# Nanobody mutations at a histidine kinase interface

The target was a histidine kinase from Desulfovibrionaceae, possibly a single domain of it.

Target sequence: MTHDARQRALFFLLGDHRLTPAEAAEALTVASTVLDKGLARLLEAADTANAPLCAETAHSLKGNLLNLGLPELAQTAQYATDTARQGRLDDVRAAGQTLALALSPLLPRH

Starting nanobody, numbered sequentially along the chain: DVQLVESGGGLVQPGGSLRLSCAASESIAGVEMMAWYRQGPGEQRELVAVILSDGTTMYADSVKGRFTISRDNAKNMVYLLMSNLRPEDTAVYYCNRSNQEPWGQGTQVTVSS

The predicted pose of the binder on its target:
Amino acid sequence: MTHDARQRALFFLLGDHRLTPAEAAEALTVASTVLDKGLARLLEAADTANAPLCAETAHSLKGNLLNLGLPELAQTAQYATDTARQGRLDDVRAAGQTLALALSPLLPRH
Amino acid sequence: DVQLVESGGGLVQPGGSLRLSCAASESIAGVEMMAWYRQGPGEQRELVAVILSDGTTMYADSVKGRFTISRDNAKNMVYLLMSNLRPEDTAVYYCNRSNQEPWGQGTQVTVSS
């Protein structure tokens, strides 16, 4: 009975944001692209040791996740933000990989 | 244009079960979403359960594992099976196609010892 990230976001958009099913589907399509690009940017910044970009990107992901009703994942993004500010880039990379796995049902397929 | 009439509410003890029914005046076979909402005392109406035309169901975290939404397109009926009811489930329950007017009168569910 556990809903994946896509189902949880859809329910949040239908309920809290009072969207129609069509509007919610469109919003999820946009969110999918934004999250995919944000995750890719986070991991690339970690791989190139760009801690300021890691923190900025992780903070943006947190906001996007809160807007989708995914507060537990937003906490992971906050952790990535904090660890980026401390220069702990291996921990940023691990948090990004955790997010990518959990968000997989929302992300574009390839 | 579609009228939705909710029924099946009542007074029940904690741990009890109820099945709510929603009768639609017109076919729901082509309707993308049917949902149950509830409004407790002094609270805003909240989405409880959703069933989509492809059979996908979704639930609020507060009722997951205890409530089951279903639909019977041939009978133009939507159901909400509620089990292991708690005092916080006390509310007027509404059926609708979306979170928009018009709303039916709803059906009162009261969970009290």
């Amino acid at each position: 009975m556990t809903h994946d990230a896509r189902q949880r976001a859809l329910f949040f958009l239908l309920g809290d944001h009072r969207l129609t099913p069509a509007e919610a589907a469109e919003a999820l399509t946009v969110a999918s692209t934004v999250l995919d690009k944000g995750l890719a940017r986070l991991l690339e910044a970690a791989d190139t040791a760009n801690a300021p970009l890691c923190a900025e990107t992780a903070h943006s992901l947190k906001g996007n996740l809160l807007n989708l009703g995914l507060p537990e994942l937003a906490q992971t993004a906050q952790y990535a933000t904090d660890t980026a500010r401390q220069g702990r880039l291996d921990d940023v990379r691990a948090a990004g990989q955790t997010l990518a796995l959990a968000l997989s049902p929302l992300l574009p397929r390839h | 244009d579609v009228q939705l009439v909710e029924s099946g509410g009542g007074l029940v003890q904690p741990g009890g079960s109820l099945r709510l029914s929603c009768a639609a005046s017109e076919s729901i076979a082509g309707v993308e979403m049917m949902a149950w909402y509830r409004q407790g005392p002094g609270e805003q109406r909240e989405l409880v359960a959703v069933i989509l035309s492809d059979g996908t169901t979704m639930y609020a975290d507060s009722v997951k594992g205890r409530f089951t939404i279903s639909r019977d397109n041939a009978k133009n009926m939507v159901y909400l099976l509620m089990s292991n009811l708690r005092p916080e489930d006390t509310a007027v329950y509404y059926c609708n196609r979306s979170n928009q007017e018009p709303w039916g009168q709803g059906t009162q569910v009261t969970v009290s010892s």

Every structure and every judgment of binding here was computed, not measured.

## CDR1 and CDR2

The first mutant, E to D at position 32 in CDR1 with L to I at position 52 in CDR2, was predicted to grip the target less firmly than the starting design. The shorter acid still lay against target P21. I52 gave up leucine's faint touch on target L10, and binder M58 lost target Q7, which suggested a small disturbance of CDR2.

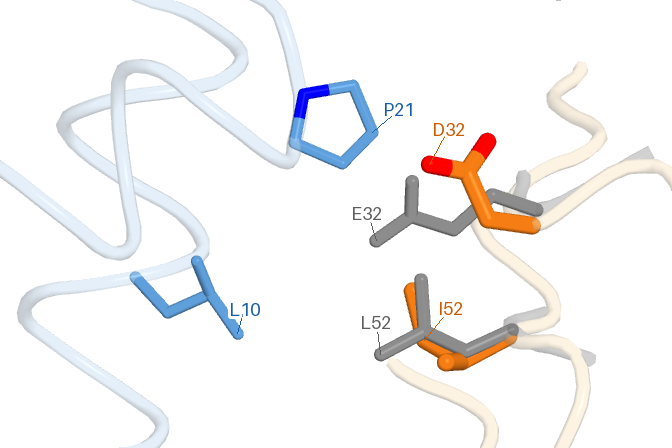
E to D at 32 and L to I at 52 near target L10 and P21, with old side chains gray, new ones orange and target residues blue. Dashes in these pictures mark polar contacts in a single prediction; a bond that most other predictions lack is treated as absent in the text.

According to the structural model, E to D at position 32 with M to L at position 58 in CDR2 increased binding. D32 again met target P21. Methionine had covered target H3, Q7, L10 and F11, and leucine kept all but H3. A less flexible hydrocarbon may have suited the greasy L10 and F11 surface, though neither mutation was tested alone. Both were carried forward in the running best.

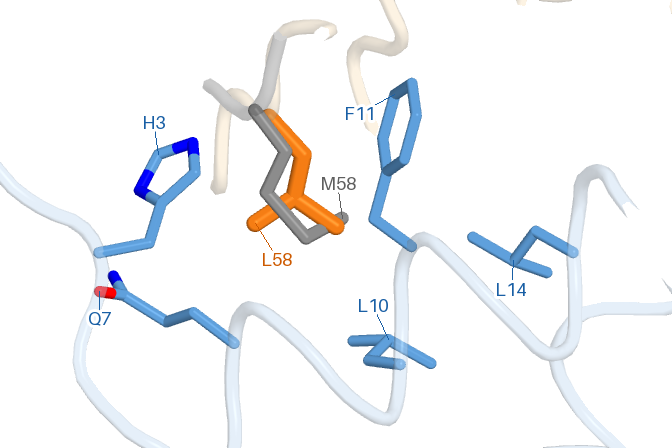
M to L at 58, with target H3, Q7, L10, F11 and L14.

In silico, T to H at position 57 with L to K at position 58 lowered affinity sharply. The mutant could not be placed reliably on the target. T57 had only grazed target H3, whereas L58 had rested on target Q7, L10 and F11, so a charge on that largely nonpolar patch was the likelier cause.

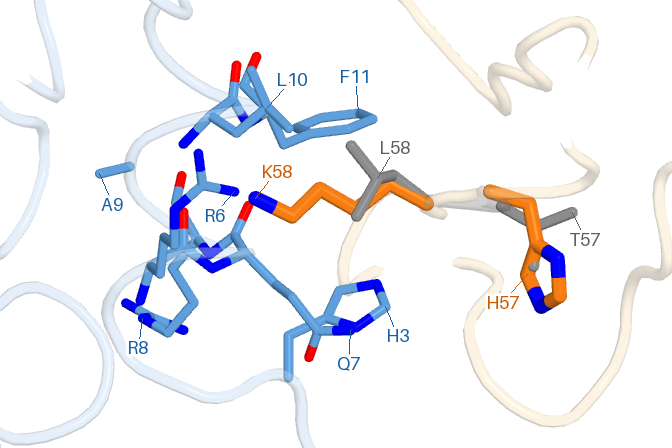
L to K at 58 and T to H at 57, laid onto the earlier pose, with target H3 and R6 through F11.

## CDR2 and CDR3 on either side of the target helix

Next came Y to D at position 59 in CDR2 and N to L at position 99 in CDR3. The predicted outcome was a large loss of affinity. D59 kept its backbone hydrogen bond to target H3 and added another, but binder K64 left that histidine. L99 lay against target R18 as asparagine had, though without a polar side chain. Either mutation could have been responsible.

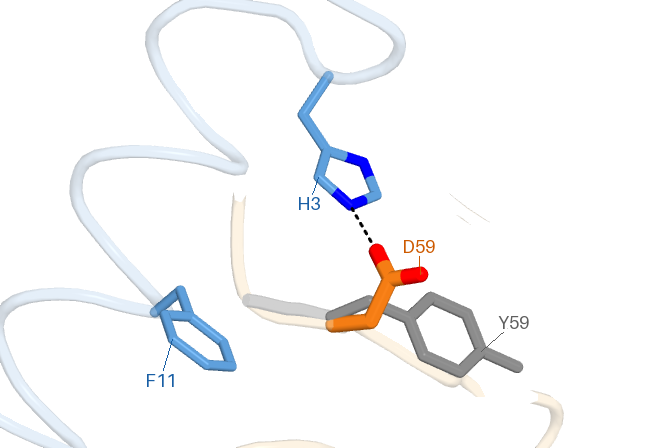
Y to D at 59, with target H3 and F11.

For T to D at position 57 with S to D at position 98 in CDR3, the binding outlook was strongly positive in the prediction. D57, like threonine, only brushed target H3. D98 settled against target P21, where serine had made no lasting contact. Framework Y37 gained a hydrogen bond to the backbone of target L14 and contact with target R18, and binder L58 reached target H3. Such scattered gains suggested better seating of the whole binder. This mutant became the running best.

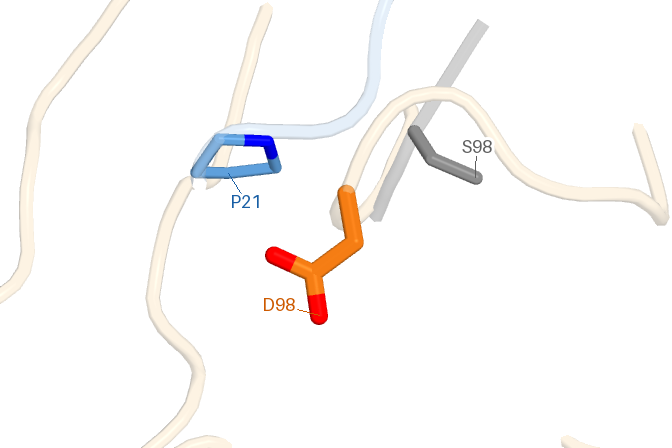
S to D at 98, with target P21.

Per the model, D to E at position 32 with L to F at position 58 probably lowered affinity. E32 kept target P21. F58 held target Q7, L10 and F11 but lost H3, and the backbone of binder Y59 no longer bonded to that histidine. The ring may have been too bulky for the neighboring backbone to sit close.

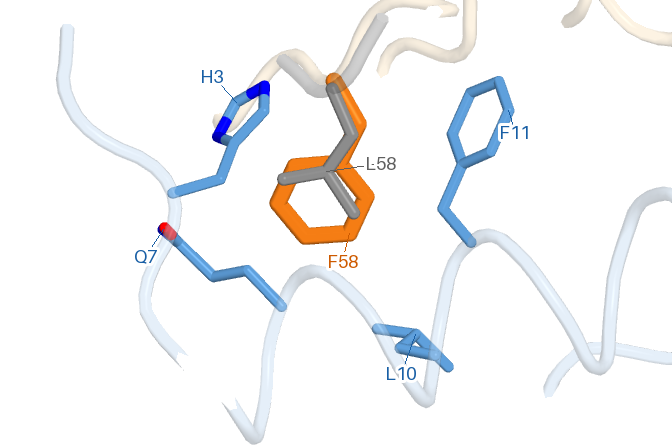
L to F at 58, with target H3, Q7, L10 and F11.

D to F at position 32 with N to M at position 99 yielded a binder predicted to grip far less firmly than the running best, with no dependable bound arrangement. In the running best, D32 met target P21, while N99 lay along target R18 and L19 and hydrogen-bonded to the backbone of target L14 and L19. Methionine could not supply an amide's bonds, although the added bulk at 32 may also have mattered.

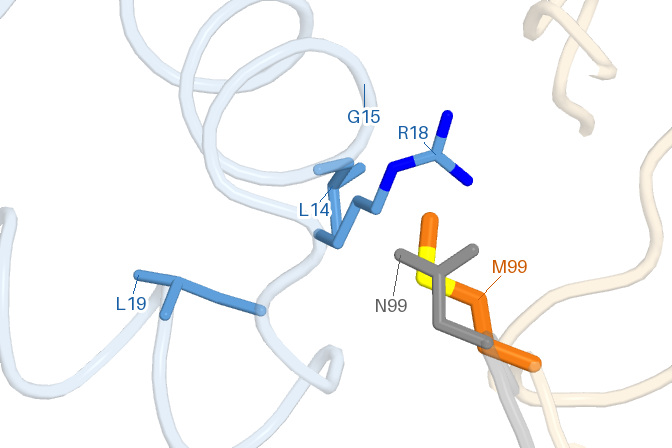
N to M at 99, with target L14, G15, R18 and L19.

According to the structural model, L to E at position 52 with Y to D at position 59 greatly decreased binding. E52 skimmed target L10 as leucine had, putting a charge near a nonpolar side chain. D59 again added a hydrogen bond to target H3 while binder K64 lost its contact there. The extra bond apparently could not make up for removing the ring, introducing the acids, or both.

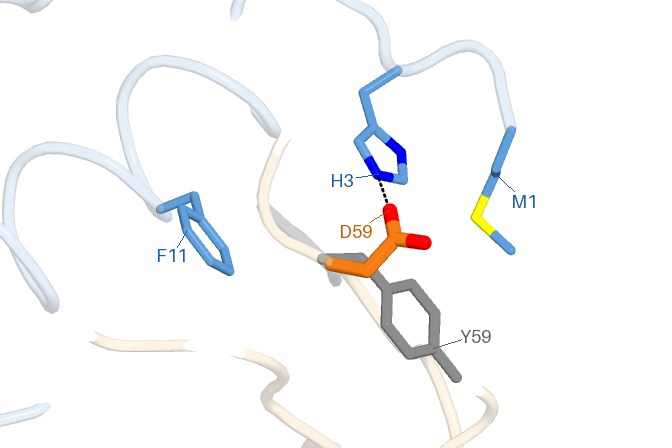
Y to D at 59, with target M1, H3 and F11.

In silico, D to A at position 57 with Y to F at position 59 left affinity about the same, and the running best stayed. A57 remained marginal to target H3 and F59 kept the backbone bond to it, though binder V50 lost target L14. Neither the acid at 57 nor the tyrosine hydroxyl seemed essential, which pointed indirectly to D98 as the source of the earlier gain.

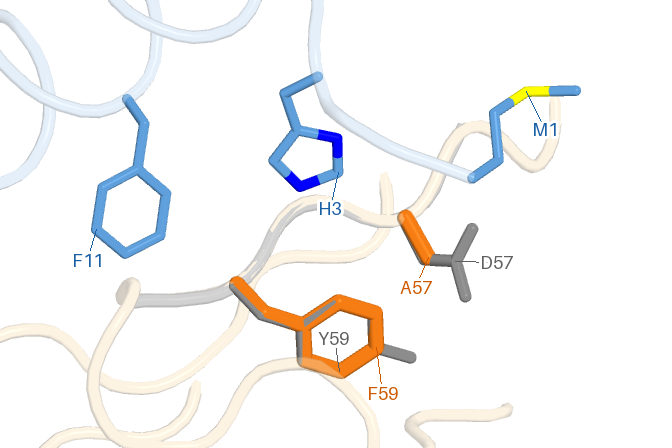
Y to F at 59 and D to A at 57, with target M1, H3 and F11.

## The target's R18 to P21 stretch and the F11 patch

The next mutant combined Y to L at position 59 with N to G at position 99. The predicted outcome was a steep drop in affinity. L59 retained the backbone bond to target H3, but glycine kept none of asparagine's hold on target L14, R18 and L19. Binder Y37 also let go of target L14 and R18, and binder L58 of target H3. The N99 side chain appeared to help steady neighboring contacts.

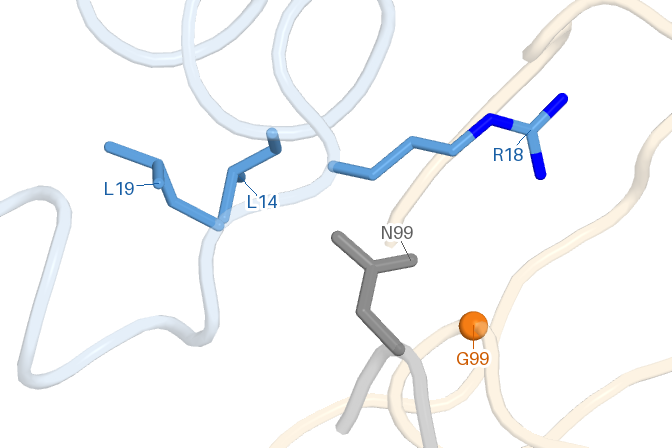
N to G at 99, with target L14, R18 and L19.

The predicted binding outlook for Y to L at position 59 with D to A at position 98 was negative. L59 lost the backbone bond and only grazed target H3 and F11. A98 still met target P21, but binder D32 no longer did, and binder Y37 lost target L14 and R18. New contacts from binder V50, N99 and Q100, to target F11, the R18 backbone and T20 respectively, suggested a shifted pose that did not fully compensate.

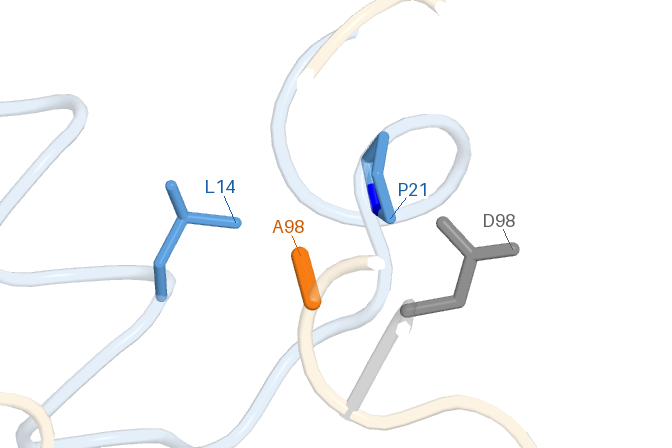
D to A at 98, with target L14 and P21.

Per the model, L to I at position 58 with D to K at position 98 probably lowered affinity a great deal. Isoleucine, branched closer to the backbone, kept target H3, Q7 and F11 but missed L10. K98 made only glancing contact with target T20 and P21, and the Y37 contacts vanished. A long, positive side chain may have been a poor match for a loop bearing target R18.

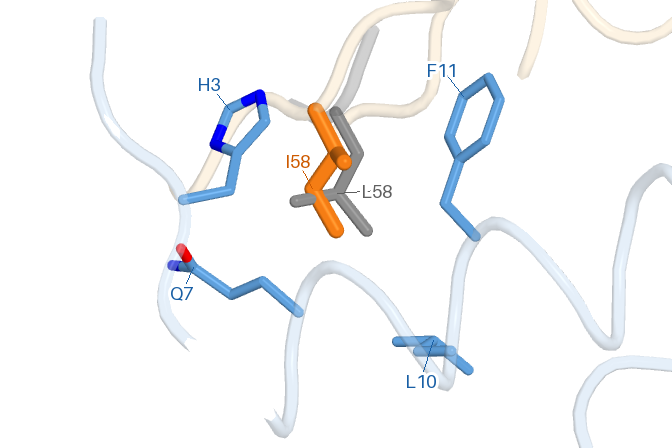
L to I at 58, with target H3, Q7, L10 and F11.

L to A at position 58 with N to H at position 99 gave a binder expected to hold the target much more loosely. Alanine reached only target F11, giving up H3, Q7 and L10. H99 lay on target R18 without asparagine's backbone bonds. Binder Y37 disengaged and binder L47 lost target L14, while binder L52 picked up target P21. Both sides of the interface had thinned, so neither mutation could be singled out.

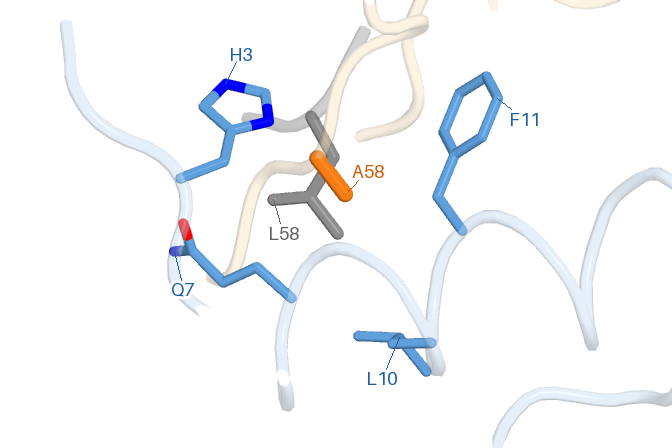
L to A at 58, with target H3, Q7, L10 and F11.

According to the structural model, D to L at position 98 with N to T at position 99 decreased binding severely, and no trustworthy complex emerged. The mutations replaced both the acid against target P21 and the amide bonded to target L14 and L19. Threonine was polar, but perhaps too short to span those backbone groups.

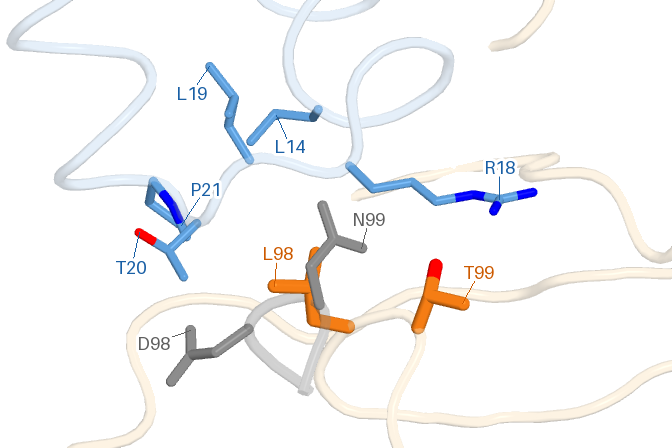
N to T at 99 and D to L at 98, with target L14 and R18 through P21.

## The target's N terminus and the surroundings of L14

In silico, Y to W at position 59 with Q to N at position 100 in CDR3 did not appreciably alter affinity, and neither mutation was kept. Tryptophan preserved the backbone bond to target H3 and spread over target M1 and H3, while binder K64 lost H3, possibly an even trade. N100 was as peripheral to target T20 as glutamine had been.

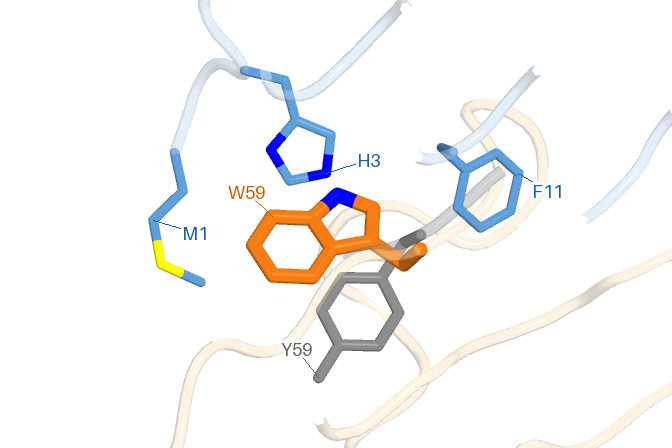
Y to W at 59, with target M1, H3 and F11.

Then came V to I at position 50 in CDR2 and D to T at position 98. The predicted outcome was a heavy loss of affinity. The larger I50 added target F11 to valine's contact with L14, but binder L47 lost L14. T98 fell away from target P21, as serine had, and binder Y37 lost target L14 and R18. This fitted a role for D98 in seating the binder, though crowding by I50 remained possible.

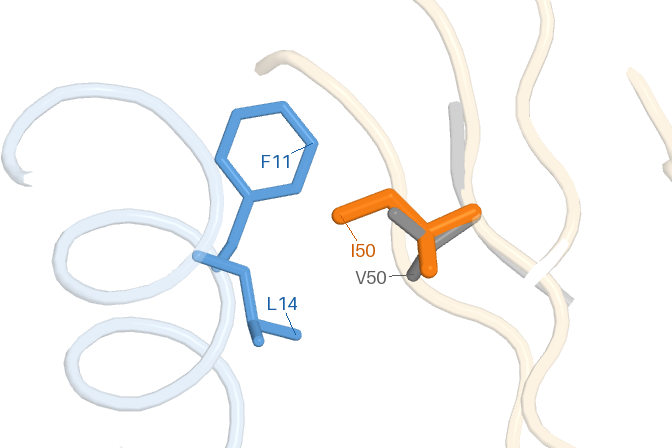
V to I at 50, with target F11 and L14.

For L to Y at position 58 with N to V at position 99, the computed binding outlook was strongly negative, and the model settled on no convincing pose. Tyrosine brought bulk and a hydroxyl to leucine's place on target H3, Q7, L10 and F11. Valine had no side-chain group to bond with the backbone of target L14 or L19. Either could have unseated the binder.

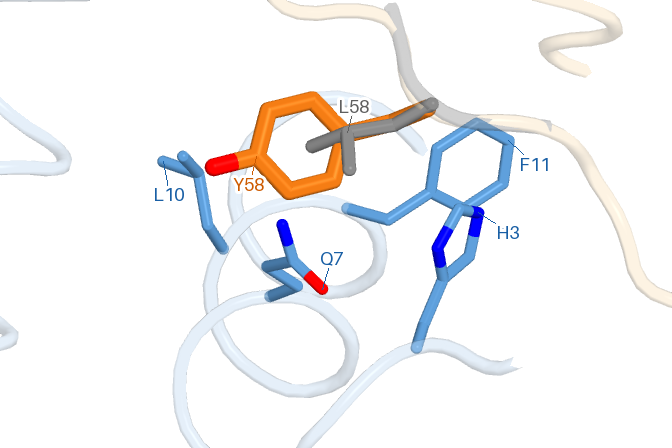
L to Y at 58, laid onto the earlier pose, with target H3, Q7, L10 and F11.

Per the model, Y to W at position 59 with N to Q at position 99 probably lowered affinity. W59 again covered target M1 and H3, and since it had been tolerated before, glutamine was the likelier cause. The longer amide kept target R18 and the bond to the L19 backbone, but lost the bond to L14. Binder V50 also lost target L14, and the Y37 contacts went.

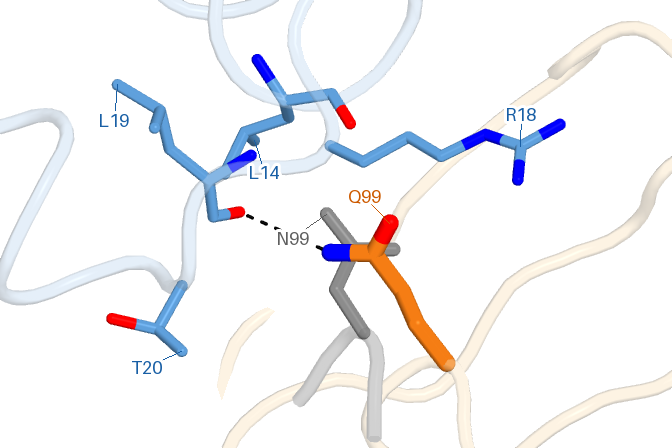
N to Q at 99, with target L14, R18, L19 and T20.

T to S at position 56 in CDR2 with N to R at position 99 yielded a binder predicted to grip much less firmly. Neither residue at 56 made lasting target contact. R99 bonded to the backbone of target L14 and lay on R18, but lost L19. Binder M33 left target L14 and binder Y37 disengaged, although binder L52 gained target P21. Arginine's length and its charge beside target R18 were plausible causes.

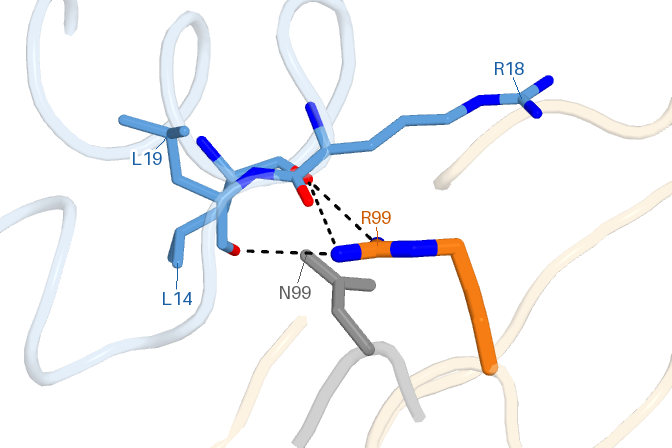
N to R at 99, with target L14, R18 and L19.

## What the target favors

The best design overall was the fifth mutant, which carried E to D at position 32, T to D at 57, M to L at 58 and S to D at 98. It had a confidently modelled interface and was predicted to bind far better than the starting design.

Final sequence: DVQLVESGGGLVQPGGSLRLSCAASESIAGVDMMAWYRQGPGEQRELVAVILSDGTDLYADSVKGRFTISRDNAKNMVYLLMSNLRPEDTAVYYCNRDNQEPWGQGTQVTVSS

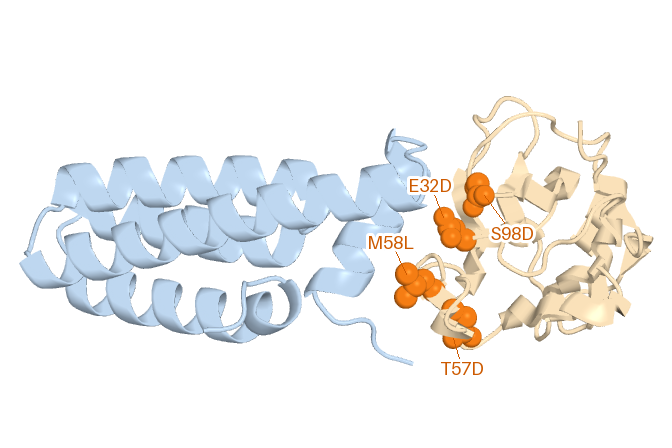
The whole final complex, with the target pale blue, the binder pale orange and side chains that differ from the start as orange spheres.

The predictions favored a nonpolar face over target L10, F11 and L14, supplied by binder M33, L47, V50, L58 and A60. Leucine suited position 58 best, and mutants with smaller, beta-branched, aromatic or charged residues there fell behind, though always alongside another mutation.

At the target's R18 to P21 stretch, the predictions favored short polar side chains: N99 to bond with the backbone of target L14 and L19, and D98 against target P21, which binder D32 also touched. Every mutant that replaced N99 or D98 did worse. Wherever such a variant of the best design had a reliable pose, binder Y37 had lost target L14 and R18.

Near target H3, position 59 contributed a backbone bond and tolerated F or W in place of Y, while mutants with D or L there did worse. Positions 57 and 100 accepted small changes. The predictions argued against positive charge at 58, 98 or 99, and against giving up the CDR3 contacts for extra packing elsewhere.